The target was the DUF3892 domain-containing protein from Methanothrix.

Target sequence: MTTDLVIIAVNYNKIKKHIENVKGSGGLIFSRQEVVNLLKSGKKITTVQGAEVSIVNVHGIEYIRTDKNSIEEDNLGELPTF

Starting antibody Fv, numbered sequentially along each chain: VH: QVQLVQSGAEVKKPGSSVKVSCKASGGISNRSMISWVRQAPGQGLEWMGWIIQLFGKRNYAQKFQGRVIITADESSNTAYMELNSLKSEDTAVYYCAKKNMIRTESGYLVLDIDSDIWGQGTMVTVSS VL: DIVLTQTPLSLPVSLGDQASISCRSSQSLVDDDGENQLHWYLQKPGQSPKLLIYKASNRASGVPDRFSGSGSGTDFTLKISRVEAEDLGVYFCSQFLYGTPETFGAGTKLELK

Predicted complex (target, then binder):
Amino acid sequence: MTTDLVIIAVNYNKIKKHIENVKGSGGLIFSRQEVVNLLKSGKKITTVQGAEVSIVNVHGIEYIRTDKNSIEEDNLGELPTF
Amino acid sequence: QVQLVQSGAEVKKPGSSVKVSCKASGGISNRSMISWVRQAPGQGLEWMGWIIQLFGKRNYAQKFQGRVIITADESSNTAYMELNSLKSEDTAVYYCAKKNMIRTESGYLVLDIDSDIWGQGTMVTVSS
Amino acid sequence: DIVLTQTPLSLPVSLGDQASISCRSSQSLVDDDGENQLHWYLQKPGQSPKLLIYKASNRASGVPDRFSGSGSGTDFTLKISRVEAEDLGVYFCSQFLYGTPETFGAGTKLELK
């Protein structure tokens, strides 16, 4: 199975508990909303460690996570920050 | 053999809009990056923006944000650049350029710079 | 924006000469994979630009081996070992780091003395 986007780094806002931007392989930068839109369109997104990224809805708010837990924050695992 | 063929020259009045087309004979897949670059007479090259349909992603130069719309239509193998609120300083040759994405051994897509090709250019003249 | 400064802006040559064109970047063009995202284009009179060298030192498909690129970080050089008539035109360096605004050098016109 092929992956449409591989996330190699994140720009994370710890106060808001969300990711602002991600860096994809090949050097392109995507906003959080662009990642959400890609997932909703059925695109396959993984991290560089191979973990699949999904949307988790908690109390009407969407989060992006690799573990599918219903926690009110984005979490793509252990990735470098930028 | 891939060629990018652009629509013909246009003469426009200030305040109007122009929409330039760019047809790829080898096709525009959702994995293509289509870029638009302009060149005023006797001047250098100025990047306007690009689109990658696979990601639904458009990126515009700050100078053109709000005035430019870049789209692509896979079914007709044609990309478009629309520039609104034209001014005399928008007089230039407008080029489309295409790069393809390729899949690495790891199975994900990266941009293939060596696939770069350009259209023949479209002269847009803005005069009152 | 990343500024690219080319020198010289005009380079008069005789056919058969060696030619050397410099491009300096206002910041490093090394990406996260260690690749230099600096590219060279040739625009012949009345034509669109064509890719010549990509990622500092790789010749694009169909480009003769008399063209070579070198450099890293902020300083890059394009060399032509023996100039031929079809090499005349304007050479641009360009960068496209991280999908940021693509920028171009002002160009170097390679022309006959």

All structures and binding effects here were predicted by computation, and none were measured.

## Variant 1: positions 57 and 99

Heavy-chain K57W was paired with light-chain G99F. In CDR-H2, Lys57 had hydrogen-bonded to the target's Ile29 backbone, lain against Phe30 and formed a salt bridge with Glu34. Gly99, in CDR-L3, had only grazed target Gly27 and Leu28.

Predicted affinity was far lower than for the starting design. The variant could not be placed reliably on the target. Tryptophan cannot form a salt bridge, which was a plausible cause, although the new phenylalanine may also have contributed.

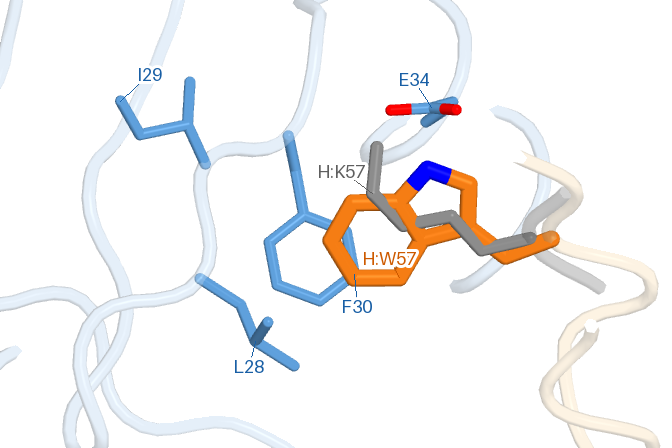
Heavy-chain K57W laid onto the earlier pose, with the old side chain gray, the new one orange and target Leu28, Ile29, Phe30 and Glu34 blue. These views use one predicted model apiece and draw its polar contacts as dashes; a bond that most other predictions lack is treated as absent in the text.

## Variant 2: positions 54 and 99

This variant combined heavy-chain L54F with light-chain G99R. Leu54, in CDR-H2, had rested against target Lys43, while Gly99 had skimmed target Gly27 and Leu28.

Predicted affinity increased, making this the best design so far. Phe54 reached target Asp4 as well as Lys43, Arg99 met target Ile29, and heavy-chain Arg103 gained a salt bridge with Asp4. The larger side chains probably covered more surface, outweighing any repulsion between Arg99 and nearby target Lys23. Neither substitution could be credited alone.

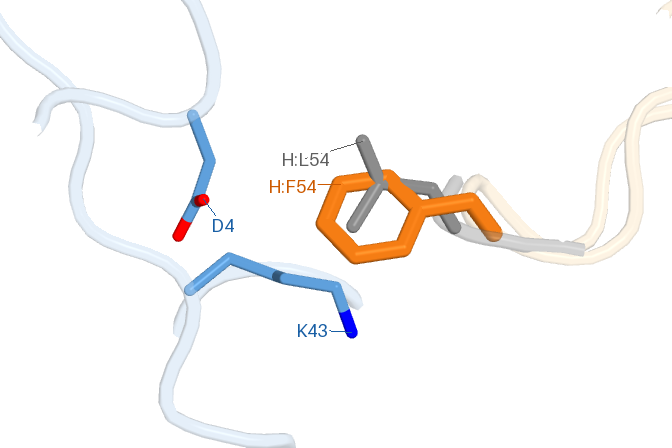
Heavy-chain L54F with target Asp4 and Lys43.

## Variant 3: positions 109 and 110

Heavy-chain L109K and V110L changed neighbors in CDR-H3. Leu109 had made marginal contact with target Asp4, and Val110 with target Gly26.

The pair ranked far worse than the best design so far. No dependable binding pose emerged. The added charge or the loss of valine's compact, branched shape may have disturbed the loop.

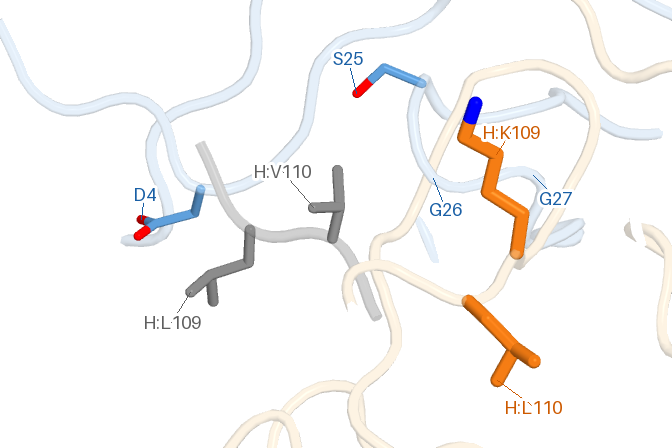
Heavy-chain L109K and V110L laid onto the earlier pose, with target Asp4, Ser25, Gly26 and Gly27.

## Variant 4: position 99

Heavy-chain K99E reversed a charge at the base of CDR-H3, where Lys99 had made no lasting contact with the target.

The substitution was computed to be favorable and was carried forward. Glu99 did not touch the target steadily either, but heavy-chain Leu111 now settled against target Leu28. The benefit was presumably indirect, perhaps through the way the loop sat.

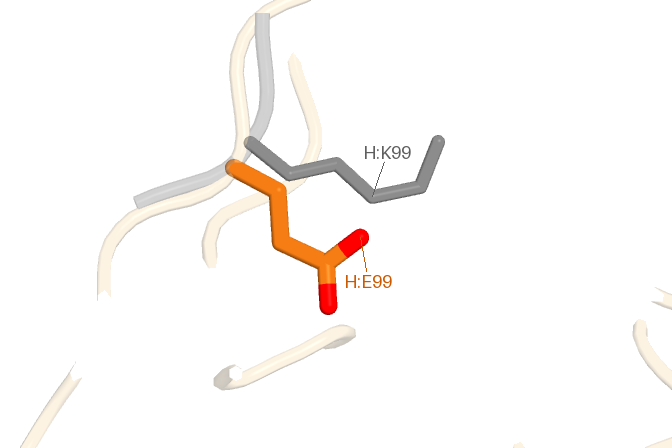
Heavy-chain K99E, with no target residue close enough to draw.

## Variant 5: positions 57 and 32

Heavy-chain K57I came with light-chain D32R. Lys57 had engaged the target's Ile29 backbone, Phe30 and Glu34. Asp32, in CDR-L1, had touched target Ile8 and formed a salt bridge with Lys23.

Predicted affinity decreased sharply. Ile57 still touched Phe30 and Glu34, and Arg32 still touched Ile8, but the salt bridges and the Ile29 hydrogen bond were gone. Heavy-chain Phe54 also lost a backbone hydrogen bond to target Lys43, while heavy-chain Leu111 and light-chain Arg99 left target Leu28. Nonpolar contact apparently could not replace matched charges, though each substitution's share was unclear.

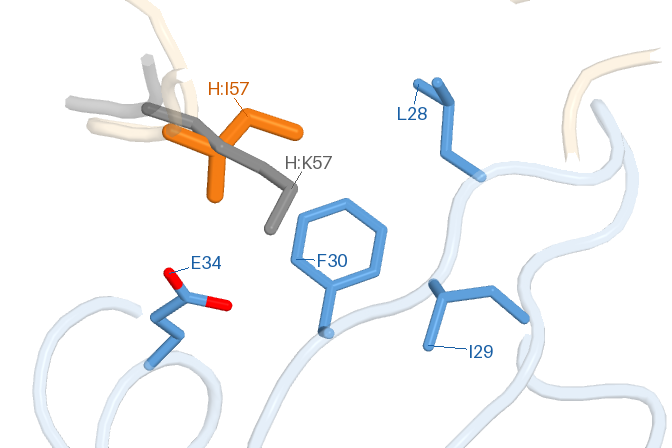
Heavy-chain K57I with target Leu28, Ile29, Phe30 and Glu34.

## Variant 6: positions 56 and 108

Heavy-chain G56D and Y108D placed aspartates in CDR-H2 and CDR-H3. Gly56 had no stable target contact, whereas Tyr108 had lain across target Thr3, Val6 and Ser25.

This variant ranked better and became the best design so far. Asp108 gave up Thr3, stayed against Val6 and Ser25, and hydrogen-bonded to Ser25. A carboxylate is a good acceptor for a serine hydroxyl, which may explain the gain. Asp56 made no steady contact, but an indirect contribution could not be excluded.

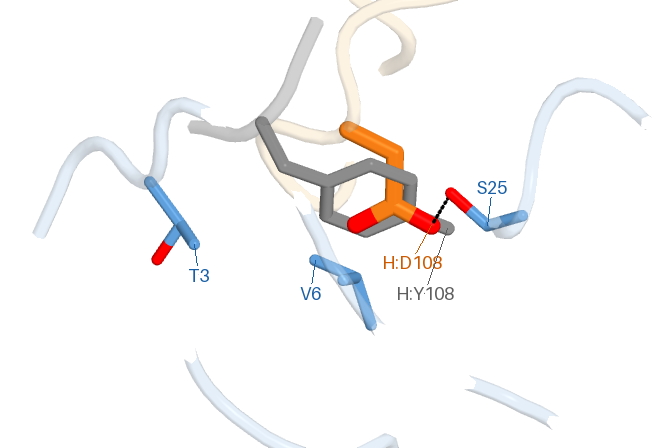
Heavy-chain Y108D with target Thr3, Val6 and Ser25.

## Variant 7: position 57

Heavy-chain K57A trimmed to a methyl group the lysine that had bonded to the target's Ile29 backbone and Glu34 and leaned on Phe30.

Predicted affinity was much lower. Ala57 merely brushed Glu34. This lone substitution showed that the lysine mattered in itself, probably because its long chain covered Phe30 while its positive tip paired with Glu34. Tryptophan, isoleucine and alanine all lacked that combination.

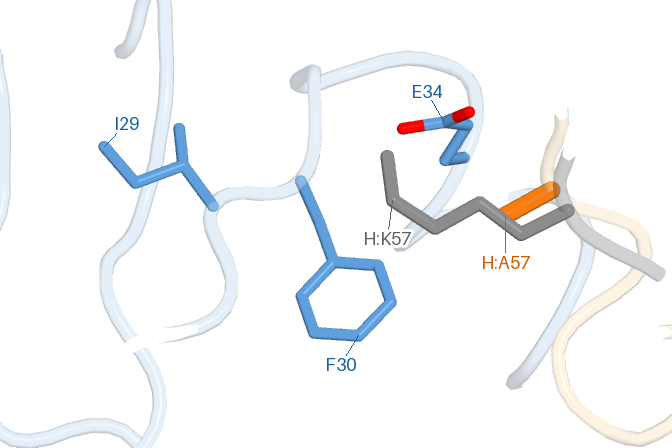
Heavy-chain K57A with target Ile29, Phe30 and Glu34.

## Variant 8: position 100

Light-chain T100N replaced a CDR-L3 threonine that had no persistent contact with the target.

Predicted affinity was essentially unchanged, and the substitution was not kept. Asn100 also stayed clear of the target, so either small polar residue seemed to serve. Heavy-chain Ile52 slipped from target Leu28, and heavy-chain Asp108 fitted less closely against target Ser25, at no evident cost.

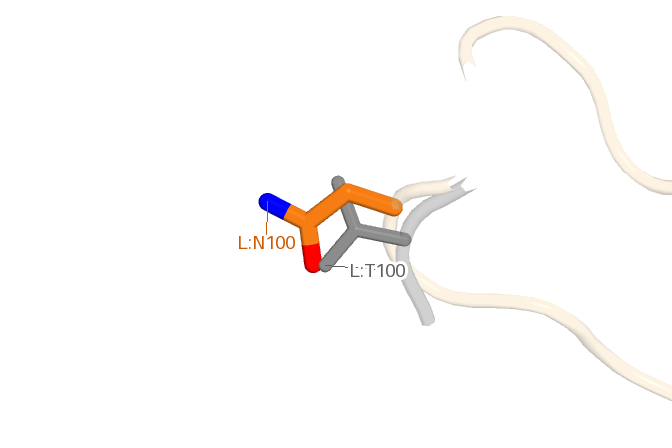
Light-chain T100N, with no target residue within drawing range.

## Variant 9: position 98

Light-chain Y98F removed the hydroxyl from a CDR-L3 tyrosine that had rested on target Lys23, Gly27 and Ile29.

The change was computed to be strongly unfavorable. Phe98 lay against Gly27 and Leu28 instead, and light-chain Arg99 came close to the like charge of Lys23. Heavy-chain Lys57, Val110 and Leu111 lost close contact with target Glu34, Gly26 and Leu28, respectively. The hydroxyl may have held the ring toward the polar end of Lys23, although no hydrogen bond between them had been evident in the best design so far.

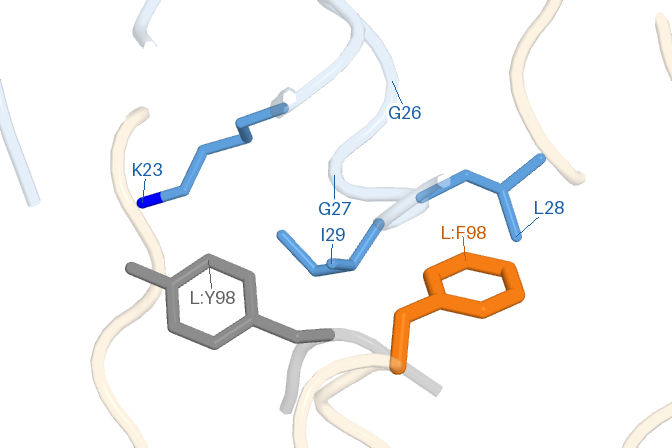
Light-chain Y98F with target Lys23, Gly26, Gly27, Leu28 and Ile29.

## Variant 10: position 102

Heavy-chain I102V shortened a CDR-H3 residue that had not consistently touched the target.

The variant ranked about level with the best design so far, which was retained. Val102 made no steady contact either, and heavy-chain Asp108 eased away from target Ser25. The missing carbon evidently did little for the interface.

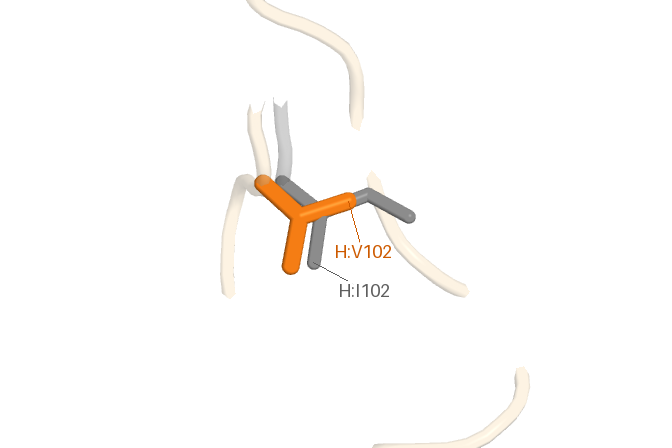
Heavy-chain I102V, with no target residue near enough to show.

## Variant 11: position 103

Heavy-chain R103G removed a CDR-H3 side chain. Arg103 had lain against target Thr2 and hydrogen-bonded to the backbone of Thr3.

Predicted affinity decreased. Gly103 had no lasting hold on the target, and heavy-chain Asp108 loosened against target Ser25. Arginine's reach and hydrogen-bond donors probably helped secure the target's N-terminal segment, and glycine may also have made the loop more flexible.

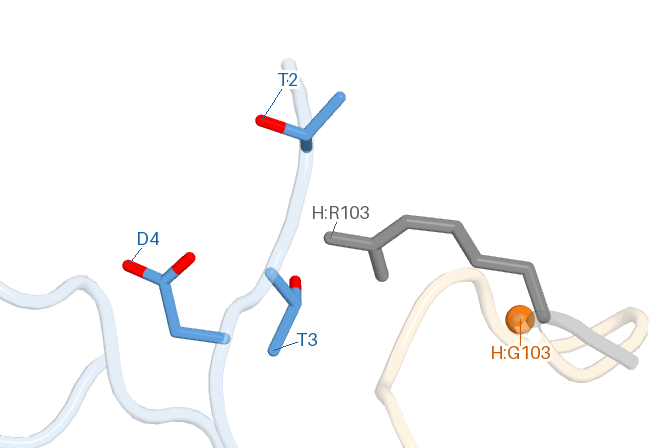
Heavy-chain R103G with target Thr2, Thr3 and Asp4.

## Variant 12: position 106

Heavy-chain S106G altered another CDR-H3 residue, a serine without a regular partner on the target.

The computed effect was neutral, so the serine stayed. Gly106 gained no contact, and heavy-chain Asp108 again sat less snugly on target Ser25. Glycine was probably tolerated here because no interaction with the target depended on the side chain.

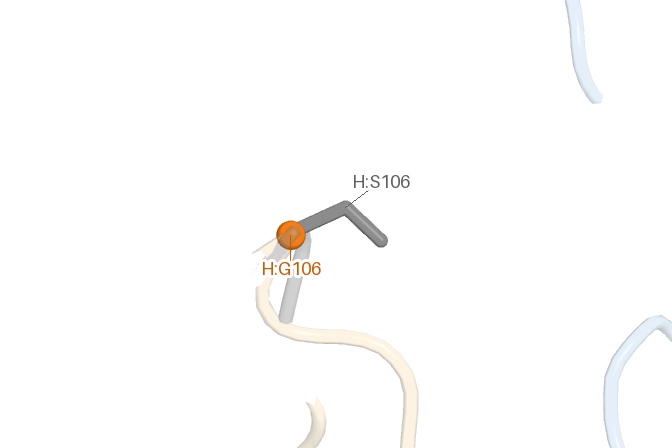
Heavy-chain S106G, with no target residue close enough to draw.

## Variant 13: positions 114 and 33

Heavy-chain D114E was combined with light-chain D33N. Asp114, in CDR-H3, had no steady target contact, and Asp33, in CDR-L1, had just brushed target Ser25.

Predicted affinity hardly moved, and neither substitution was adopted. Glu114 stayed off the target and Asn33 still grazed Ser25. Light-chain Tyr98 gained a hydrogen bond to target Lys23, while heavy-chain Asp108 loosened against Ser25. Both substitutions were conservative and peripheral, which likely explained the tie.

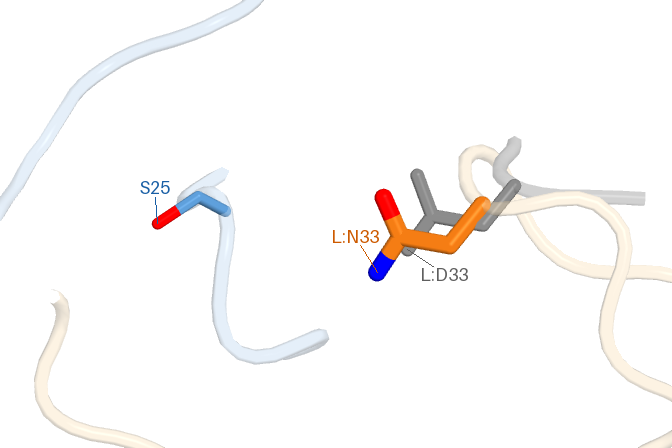
Light-chain D33N with target Ser25.

## Variant 14: position 105

Heavy-chain E105P put proline into CDR-H3, replacing a glutamate that had no sustained contact with the target.

It ranked neither better nor worse and was not carried forward. Pro105 formed no steady contact either. The loop seemed to accept both the lost charge and a more restricted backbone here.

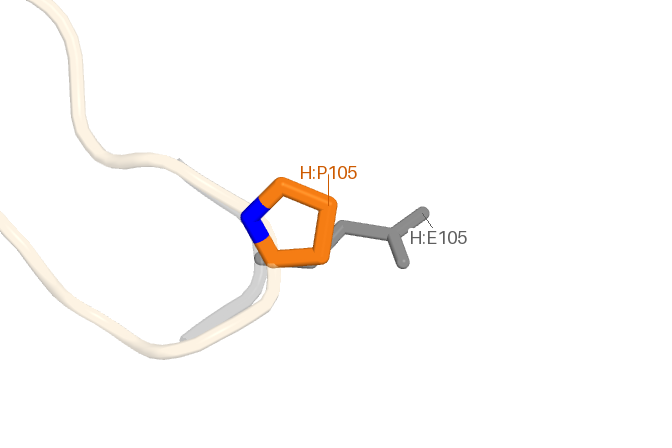
Heavy-chain E105P, with no target residue within drawing range.

## Variant 15: position 52

Heavy-chain I52L moved the branch point of a CDR-H2 side chain that had sat against target Leu28.

Predicted affinity stayed about the same, and isoleucine was retained. Leu52 touched Leu28 only lightly. Light-chain Tyr98 gained a hydrogen bond to target Lys23, and heavy-chain Asp108 drew back from target Ser25. With other residues also covering Leu28, the exact fit here probably mattered little.

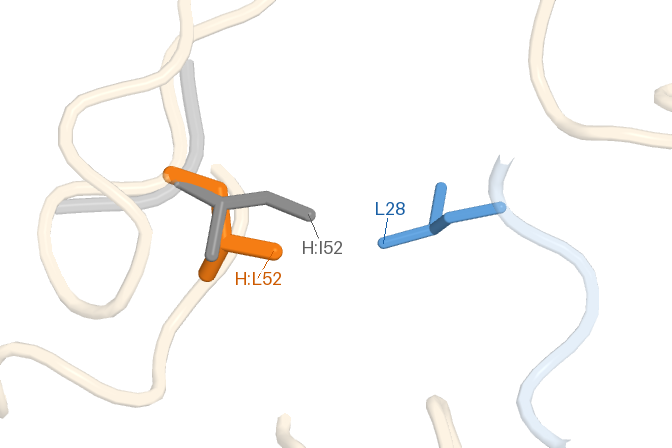
Heavy-chain I52L with target Leu28.

## Variant 16: positions 33 and 100

Heavy-chain M33Q, in CDR-H1, was paired with light-chain T100N. Neither Met33 nor Thr100 had touched the target steadily.

Together they were computed to be highly unfavorable. The new residues made no stable contact, yet the pose shifted. Heavy-chain Arg31 gained a salt bridge with target Asp4, but heavy-chain Phe54 lost its backbone hydrogen bond to target Lys43, and heavy-chain Lys57 and Arg103 pulled back from target Glu34 and Thr2, respectively. Since T100N alone had been neutral, M33Q was the likelier cause. Direct contacts did not explain this; methionine may have supported the neighboring loops.

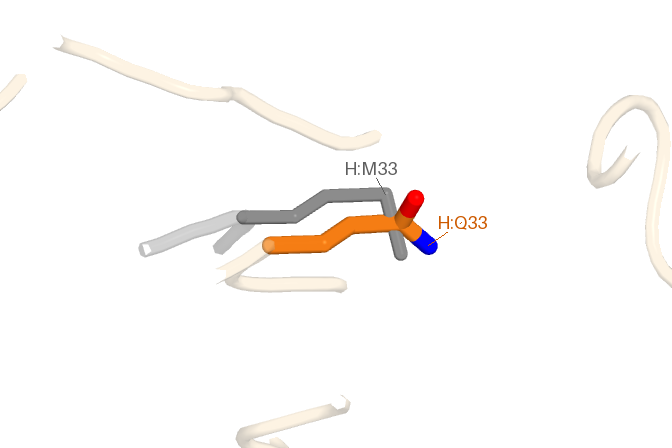
Heavy-chain M33Q, with no target residue near enough to show.

## Variant 17: positions 109 and 98

Heavy-chain L109R accompanied light-chain Y98T. Leu109 had grazed target Asp4, and Tyr98 had covered target Lys23, Gly27 and Ile29.

Predicted affinity was far lower. The pose moved, leaving Arg109 in faint contact with target Gly26, and Thr98 with Gly26, Gly27 and Leu28. Heavy-chain Arg31 paired with target Asp4, but heavy-chain Ile52, Phe54 and Lys57 lost interactions with target Leu28, Lys43 and Glu34, respectively. Threonine's hydroxyl probably could not stand in for one at the tip of a ring. However, both variants with a positive charge at heavy-chain 109 ranked far worse, so either substitution could have been responsible.

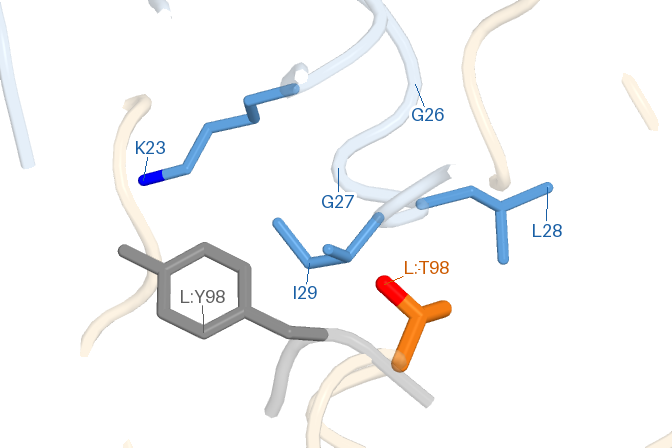
Light-chain Y98T with target Lys23, Gly26, Gly27, Leu28 and Ile29.

## The resulting design

Variant 6 was the best overall, carrying heavy-chain L54F, G56D, K99E and Y108D and light-chain G99R. Its predicted affinity was far higher than that of the starting design, and its interface was modelled with confidence.

Final sequence: VH: QVQLVQSGAEVKKPGSSVKVSCKASGGISNRSMISWVRQAPGQGLEWMGWIIQFFDKRNYAQKFQGRVIITADESSNTAYMELNSLKSEDTAVYYCAKENMIRTESGDLVLDIDSDIWGQGTMVTVSS VL: DIVLTQTPLSLPVSLGDQASISCRSSQSLVDDDGENQLHWYLQKPGQSPKLLIYKASNRASGVPDRFSGSGSGTDFTLKISRVEAEDLGVYFCSQFLYRTPETFGAGTKLELK

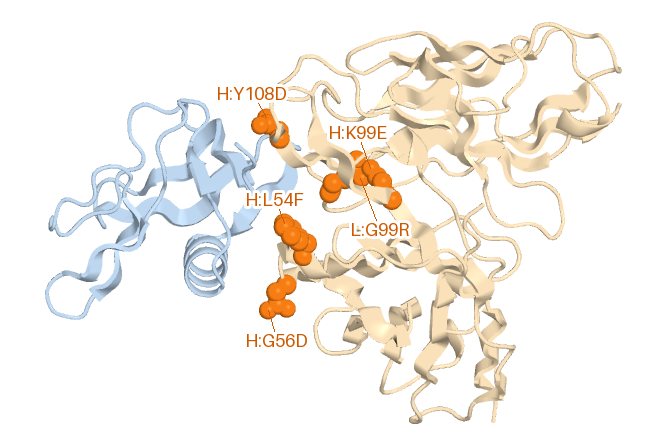
The final complex, with the target pale blue, the binder pale orange and side chains that differ from the start as orange spheres.

## What the predictions favored

The predictions favored a nonpolar center with well-matched polar groups around it. Target Leu28 was covered by heavy-chain Trp50, Ile52, Phe55 and Leu111 and light-chain Arg99, with Phe55 extending to target Phe30 and Leu38.

The clearest preferences were for a long, positive lysine at heavy-chain 57, facing target Ile29, Phe30 and Glu34, and a tyrosine, with both ring and hydroxyl, at light-chain 98 beside target Lys23. Heavy-chain 103 did better with arginine reaching the target's Thr3 backbone than with glycine, and heavy-chain 99 did better with glutamate than lysine despite lacking direct contact. Support for an aromatic ring at heavy-chain 54 near target Lys43, arginine at light-chain 99, and aspartates at heavy-chain 56 and 108, the latter bonding to target Ser25, came only from paired substitutions.

The predictions argued against removing the charge at heavy-chain 57 or the hydroxyl at light-chain 98. Less conclusively, they disfavored a positive charge at light-chain 32 opposite target Lys23 or at heavy-chain 109, and glutamine in place of heavy-chain Met33. The substitutions tried at heavy-chain 52, 102, 105, 106 and 114 and light-chain 33 and 100 were tolerated but offered no computed gain.